Engineer: Our minibinder covers a surface of helix and neighbouring loops and strands on a phage tail assembly protein from Methylobacterium.

The target is: MADETPKPAGTVTVSLSQAIPANGQEVSELTFRKPTAMDIIEVGGNPVRIDMNHSDPASTIDFDGRRMSAMMSRLAAVPPSAIARMDTNDWAACAWKLSDFFLPVQRTA

The 64-residue starting binder is: SLDEMLEEILEEMRRLGGYTEENFNKAALKVMRERGIRSLRELVRLGTALMEKYREWVRKNLNQ

Co-folded model of the target and the binder:
Amino acid sequence: MADETPKPAGTVTVSLSQAIPANGQEVSELTFRKPTAMDIIEVGGNPVRIDMNHSDPASTIDFDGRRMSAMMSRLAAVPPSAIARMDTNDWAACAWKLSDFFLPVQRTA
Amino acid sequence: SLDEMLEEILEEMRRLGGYTEENFNKAALKVMRERGIRSLRELVRLGTALMEKYREWVRKNLNQ
């Protein structure tokens, strides 16, 4: 009765407008597993930076490019060099898609 | 609607100097905040949906 939960549990998939070479293949989508606390530790911290001070409109949410790229590499199981070759809009799509995993735990408000 | 918001985002991106990832992020956050979106989770979910629509727009209109 393997019900398909669609992909390996908790995964997120993003199609790439420009394929990248990864692990000896050209890939046109990335599938990211669900992160754990160890993933955050290993990339050096939270890849989503949040500025709760609303005095600067441009600083509410920002991505730490190094941490986020390392996170993408870990979660998709591709080398960092593959992530580094991504089209920038593809990178941004992945960053936005993954950000939900890294927001503060809501015990709410 | 998402189509309305995308149009506002594109207009703001043109004002910022072009269709770049950085300009999308700035414009999307600005437009969402003008519409009263304050929850971080809502900002991320809506920004994700808008990025996907923006990528479709780029594919169709910039033929890249």

How do they meet?

Analyst: The binder's second and third helices lie over target W96 and a hydrophobic patch of I50, I61 and L103, with salt bridges to target D90, K97 and D100. None of these binders has been made or assayed, so structures and outcomes alike are predictions. Each mutant is compared with the template, the best design so far.

Engineer: Could T48→A boost the binder's affinity?

Analyst: Yes, it is predicted to boost binding, and it enters the template. In helix 3, threonine hydrogen-bonds to the backbone of target W96. Alanine gives up that bond but still rests against W96 and K97, while binder M32 gains contact with W96. The smaller side chain may let the helices settle closer.

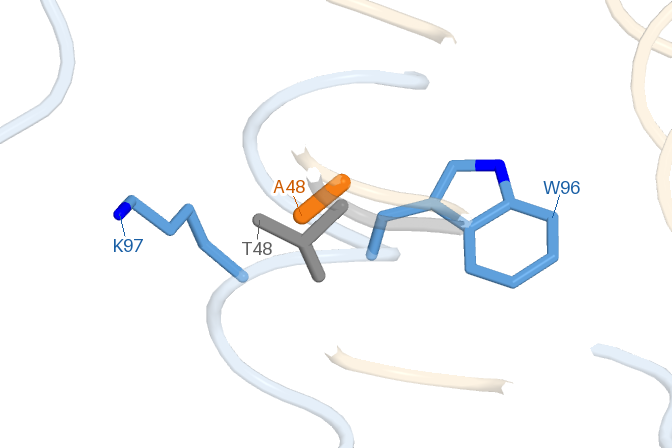
T48→A beside target W96 and K97, with the old side chain gray, the new one orange and target residues blue. Each close-up shows one of several predicted models, with close polar atoms joined by dashes; the text goes by what most predictions agree on, which may be fewer bonds.

Engineer: Does L29→F strengthen the binder's hold?

Analyst: No, predicted binding gets far weaker. Either side chain reaches from helix 2 to target I61 and W96, but with phenylalanine, binder K30 and R33 lose target A58 and P57. The ring may push that loop away.

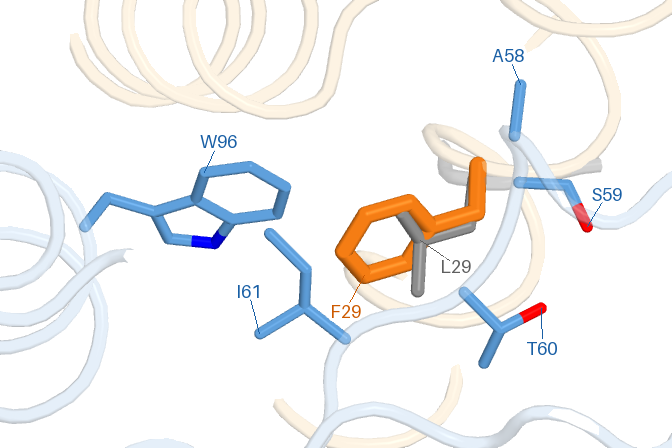
L29→F with target A58, T60, I61 and W96.

Engineer: Should E21→Y/L40→P go into affinity maturation?

Analyst: Yes, the pair improves modelled binding, and both stay. In helix 2, tyrosine keeps target T88 and A92 and adds W91. Proline sits at the start of helix 3, where its rigid ring is usually tolerated, and keeps target I50 while losing I61 and P104. Neither change can take the credit alone.

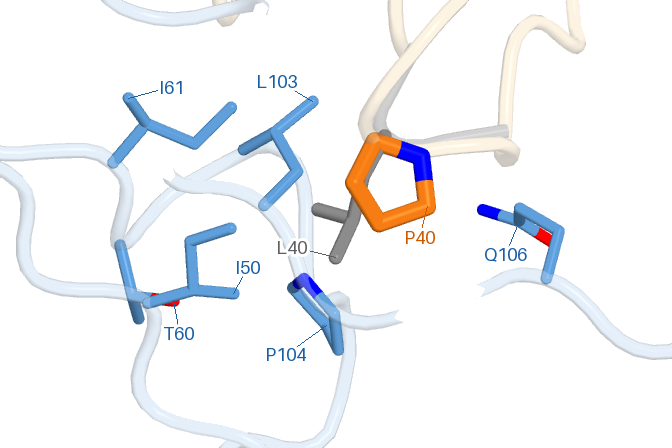
L40→P with target I50, I61, L103 and P104.

Engineer: Could A48→L raise affinity?

Analyst: No, it is expected to reduce binding sharply. Leucine still meets target W96 and K97, but binder M32 loses W96 and binder R45 loses its salt bridge to target D100. Bulk here probably props the surfaces apart.

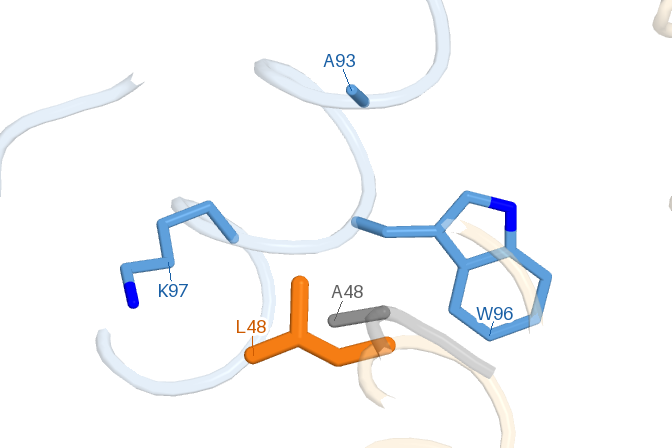
A48→L with target A93, W96 and K97.

Engineer: Does L43→F/M51→L tighten the grip?

Analyst: No, computed binding is much weaker. Both sit in helix 3, where phenylalanine touches target M52 as well as I61, and leucine keeps methionine's partners, target A92, A93 and W96. Binder Y21 loses target T88 and binder A48 loses target K97, suggesting a shifted fit that either change could cause.

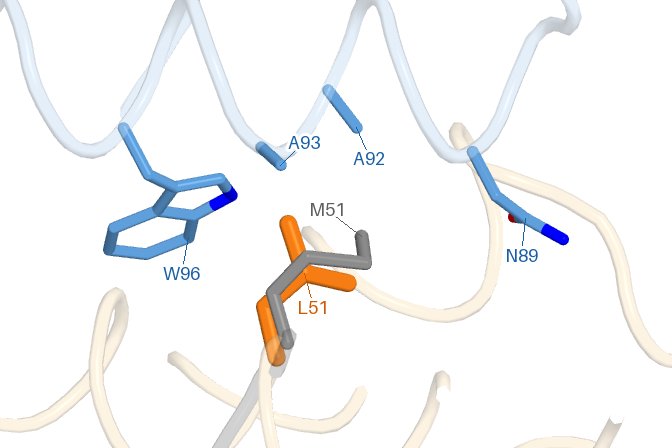
M51→L with target A92, A93 and W96.

Engineer: Should we take V44→F/V58→S forward?

Analyst: No, the pair undermines predicted binding. In helix 3, V44 lies against target S99, D100 and L103. Phenylalanine trades D100 for target V48, I61, F63 and W96, while binder position 58 only grazes target N89 either way. Broader contact need not mean a better fit, though the two effects cannot be separated.

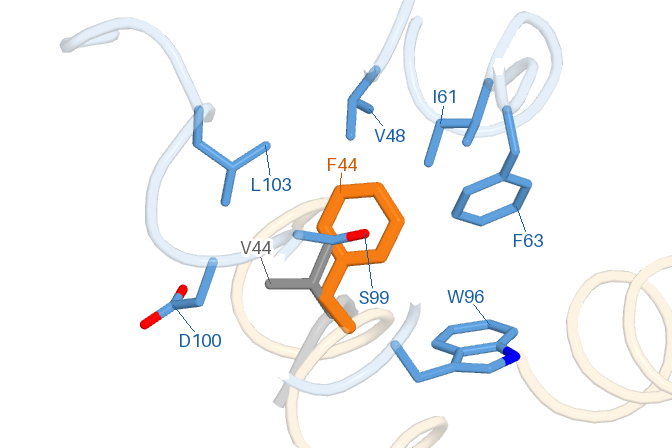
V44→F with target V48, I61, F63, W96, S99 and L103.

Engineer: Could Y21→R improve affinity?

Analyst: No, binding is predicted to stay level, so the template keeps tyrosine. Arginine covers the same target residues, T88, W91 and A92. Its long aliphatic stem can apparently stand in for the ring.

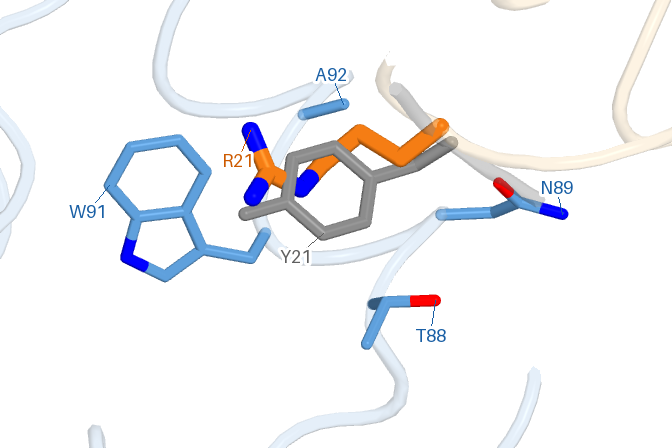
Y21→R with target T88, W91 and A92.

Engineer: Does R41→G strengthen the hold on the target?

Analyst: Yes, modelled binding strengthens, and glycine joins the template. Early in helix 3, arginine forms a salt bridge with target D100, hydrogen-bonds to its backbone and leans on L103. Glycine merely brushes L103, so the contacts do not explain the gain. Perhaps fitting arginine here costs more than its bonds return.

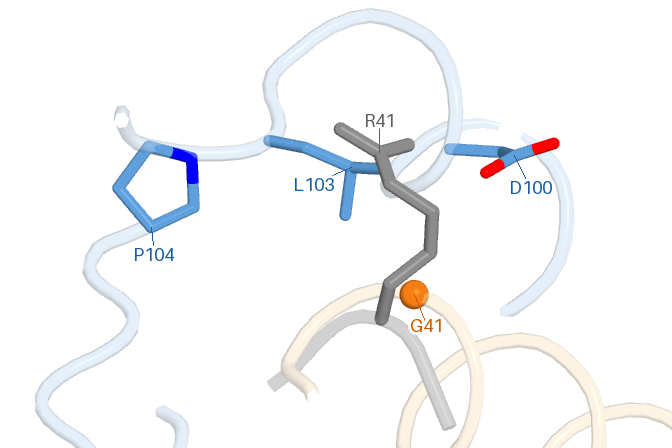
R41→G with target D100, L103 and P104.

Engineer: Does R38→Q belong in the maturation round?

Analyst: It is optional, as predicted binding is about the same, and the template keeps arginine. This binder loop position hardly reaches target M52 with either side chain, so its positive charge probably contributes little.

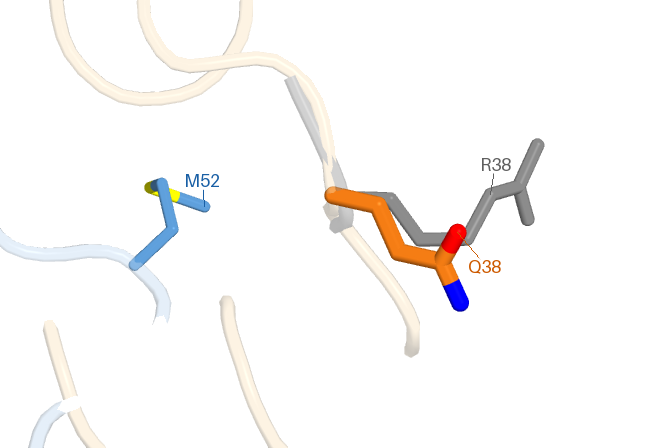
R38→Q near target M52.

Engineer: Could Y54→V boost binding?

Analyst: No, the prediction is a large drop. Tyrosine in helix 3 only skims target N89, and valine has no lasting contact. Elsewhere, binder L29 and M32 leave target W96, binder F24 meets it, and new backbone hydrogen bonds reach N89. Tyrosine may support the binder's own fold, and valine is also a poor helix former.

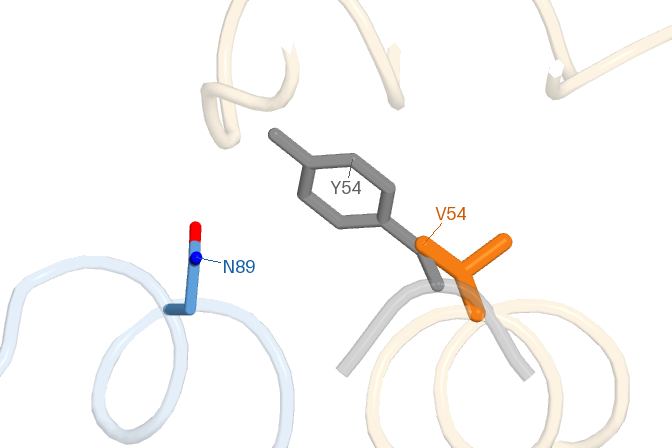
Y54→V near target N89.

Engineer: Does R38→E make the binder hold tighter?

Analyst: No, computed binding stays roughly where it was, and the template is unchanged. Glutamate, like arginine, is at the edge of contact with target M52. Even reversing the charge in this loop seems to matter little.

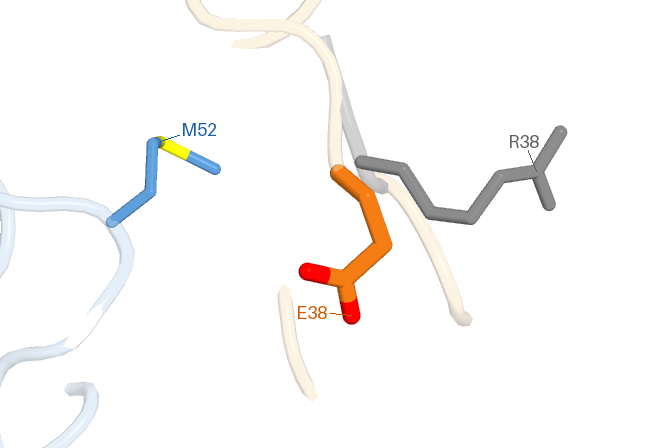
R38→E near target M52.

Engineer: Should A48→E go into affinity maturation?

Analyst: No, it badly undermines predicted binding. Glutamate gains a salt bridge to target K97, but both it and binder M32 lose target W96. Taken with threonine and leucine, this suggests that small size matters more here than a polar partner.

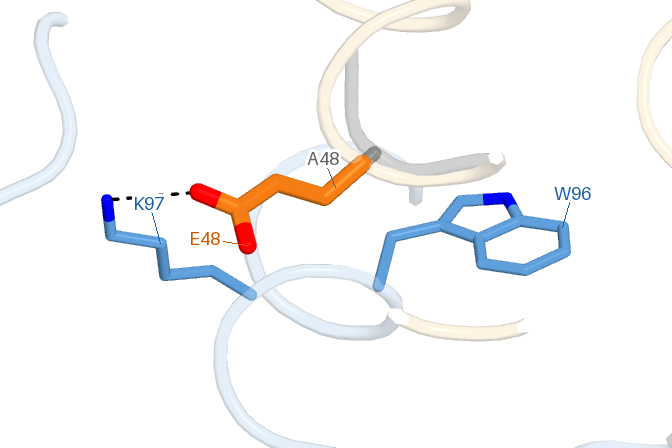
A48→E with target W96 and K97.

Engineer: Could P40→M increase affinity?

Analyst: No, it is expected to reduce binding. Methionine keeps target I50 and P104 but swaps M52 for L103, and binder R33 loses its hydrogen bonds to target M52 and T60. Compact proline may seat the start of helix 3 better than a longer chain does.

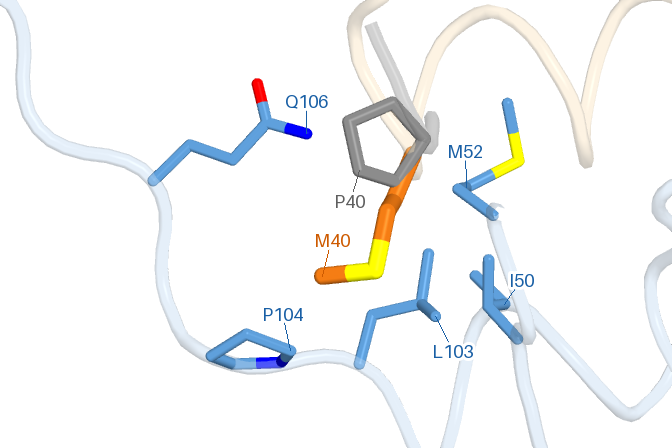
P40→M with target I50, M52, L103 and P104.

Engineer: Does K26→D strengthen the interaction?

Analyst: No, modelled binding gets weaker. Lysine in helix 2 rests on target A58, whereas aspartate finds no stable partner. Binder L29 also loses A58, and binder M32 loses target W96. Aspartate is probably too short to reach the loop, and it suits a helix less well.

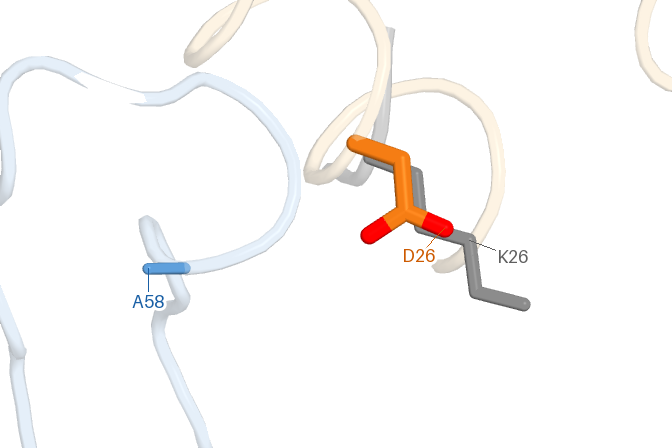
K26→D near target A58.

Engineer: Should we adopt M51→Y?

Analyst: No, predicted binding falls steeply. Tyrosine retains target A92, A93 and W96 and adds hydrogen bonds to N89. However, binder Y21 loses target T88, and binder L29 loses target A58 and W96. The rigid ring may displace helix 2, outweighing the new bonds.

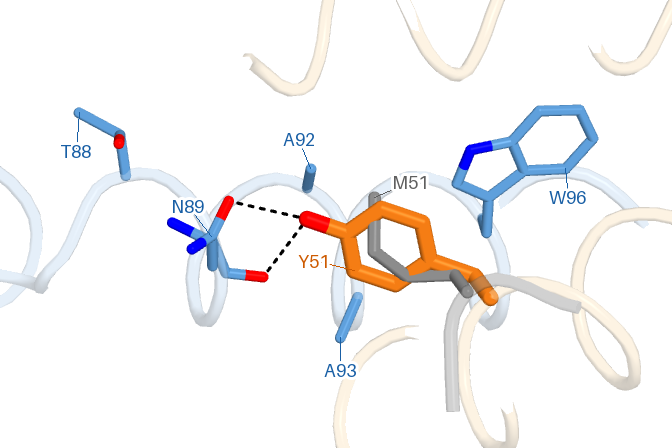
M51→Y with target N89, A92, A93 and W96.

Engineer: Could R55→Y lift affinity?

Analyst: No, it is predicted to reduce binding greatly. From helix 3, arginine forms a salt bridge with target D90, hydrogen-bonds to the S15 backbone and lies against N89 and A93. The mutant cannot be placed reliably, so its contacts are unknown. Losing the charged anchor is a plausible cause.

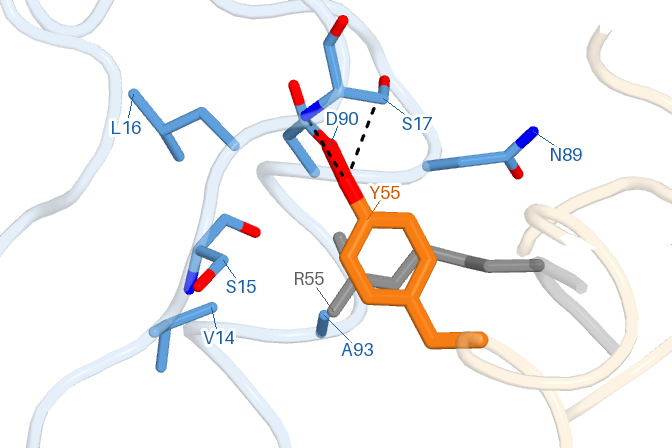
R55→Y with target S15, N89, D90 and A93.

Engineer: Does R33→F firm up the hold?

Analyst: No, computed binding is about level, so arginine stays. Phenylalanine in helix 2 cannot make arginine's hydrogen bonds to target T60 and the M52 backbone, but it nestles against M52, P57 and T60. Nonpolar contact may make up the difference.

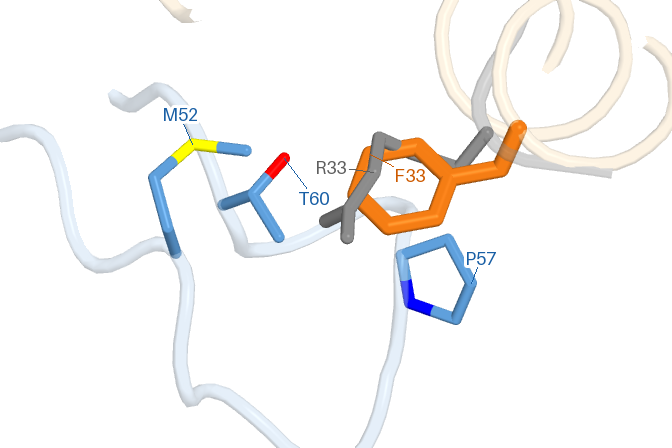
R33→F with target M52, P57 and T60.

Engineer: Should M51→H enter the maturation round?

Analyst: No, it severely weakens modelled binding. Histidine touches target A92, A93 and W96 as methionine does, yet binder Y21, K26 and L29 lose target T88, A58 and W96, respectively. Methionine's flexible, unbranched chain may fit here without disturbing helix 2.

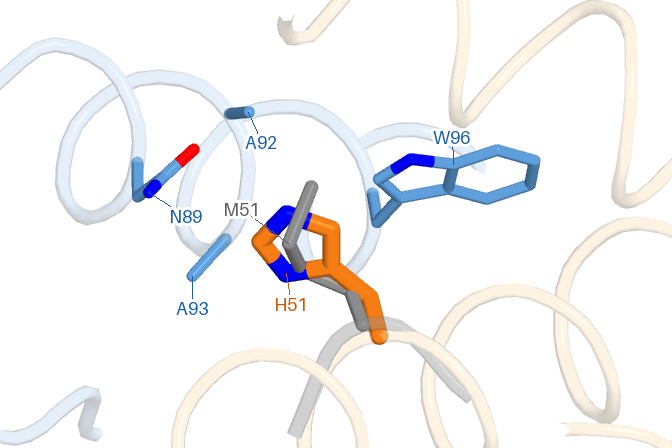
M51→H with target A92, A93 and W96.

Engineer: Which design comes out best overall?

Analyst: The one carrying T48→A/E21→Y/L40→P/R41→G. It is predicted to bind far better than the start, with a confidently modelled interface.

Its sequence is: SLDEMLEEILEEMRRLGGYTYENFNKAALKVMRERGIRSPGELVRLGAALMEKYREWVRKNLNQ

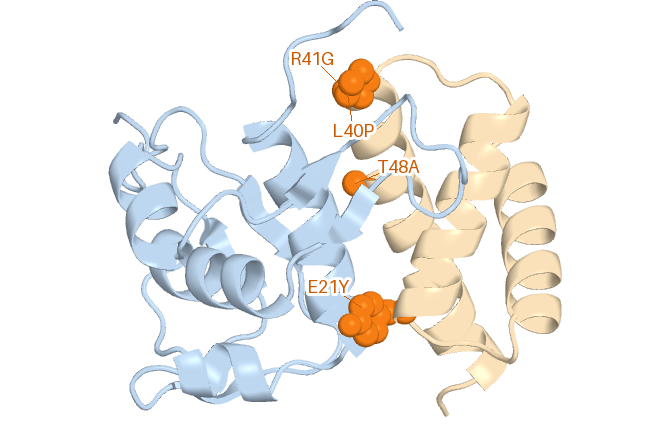
The final complex, with the target pale blue, the binder pale orange and the side chains that differ from the start as orange spheres.

Engineer: What does this target want from a binder?

Analyst: The predictions favor a close fit around target W96, supplied by binder N25, L29, M32, A48 and M51. Position 48 does best small, and position 51 as flexible methionine. Leucine is preferred to phenylalanine at 29. Binder P40, L43 and V44 cover the hydrophobic patch, with proline favored over methionine at 40 and glycine over arginine at neighbouring 41. Phenylalanine at 43 or 44 appears only in losing pairs, so the case against it is less certain.

Around that core, the predictions favor keeping binder R55 against target D90, binder K26 against target A58, and binder Y54 despite its scant contact. There is more freedom at binder position 21, which takes tyrosine or arginine, at 33, which takes arginine or phenylalanine, and at 38, which tolerates either charge. The main things to avoid are added bulk near target W96 and new polar bonds that come at the expense of the packing around it.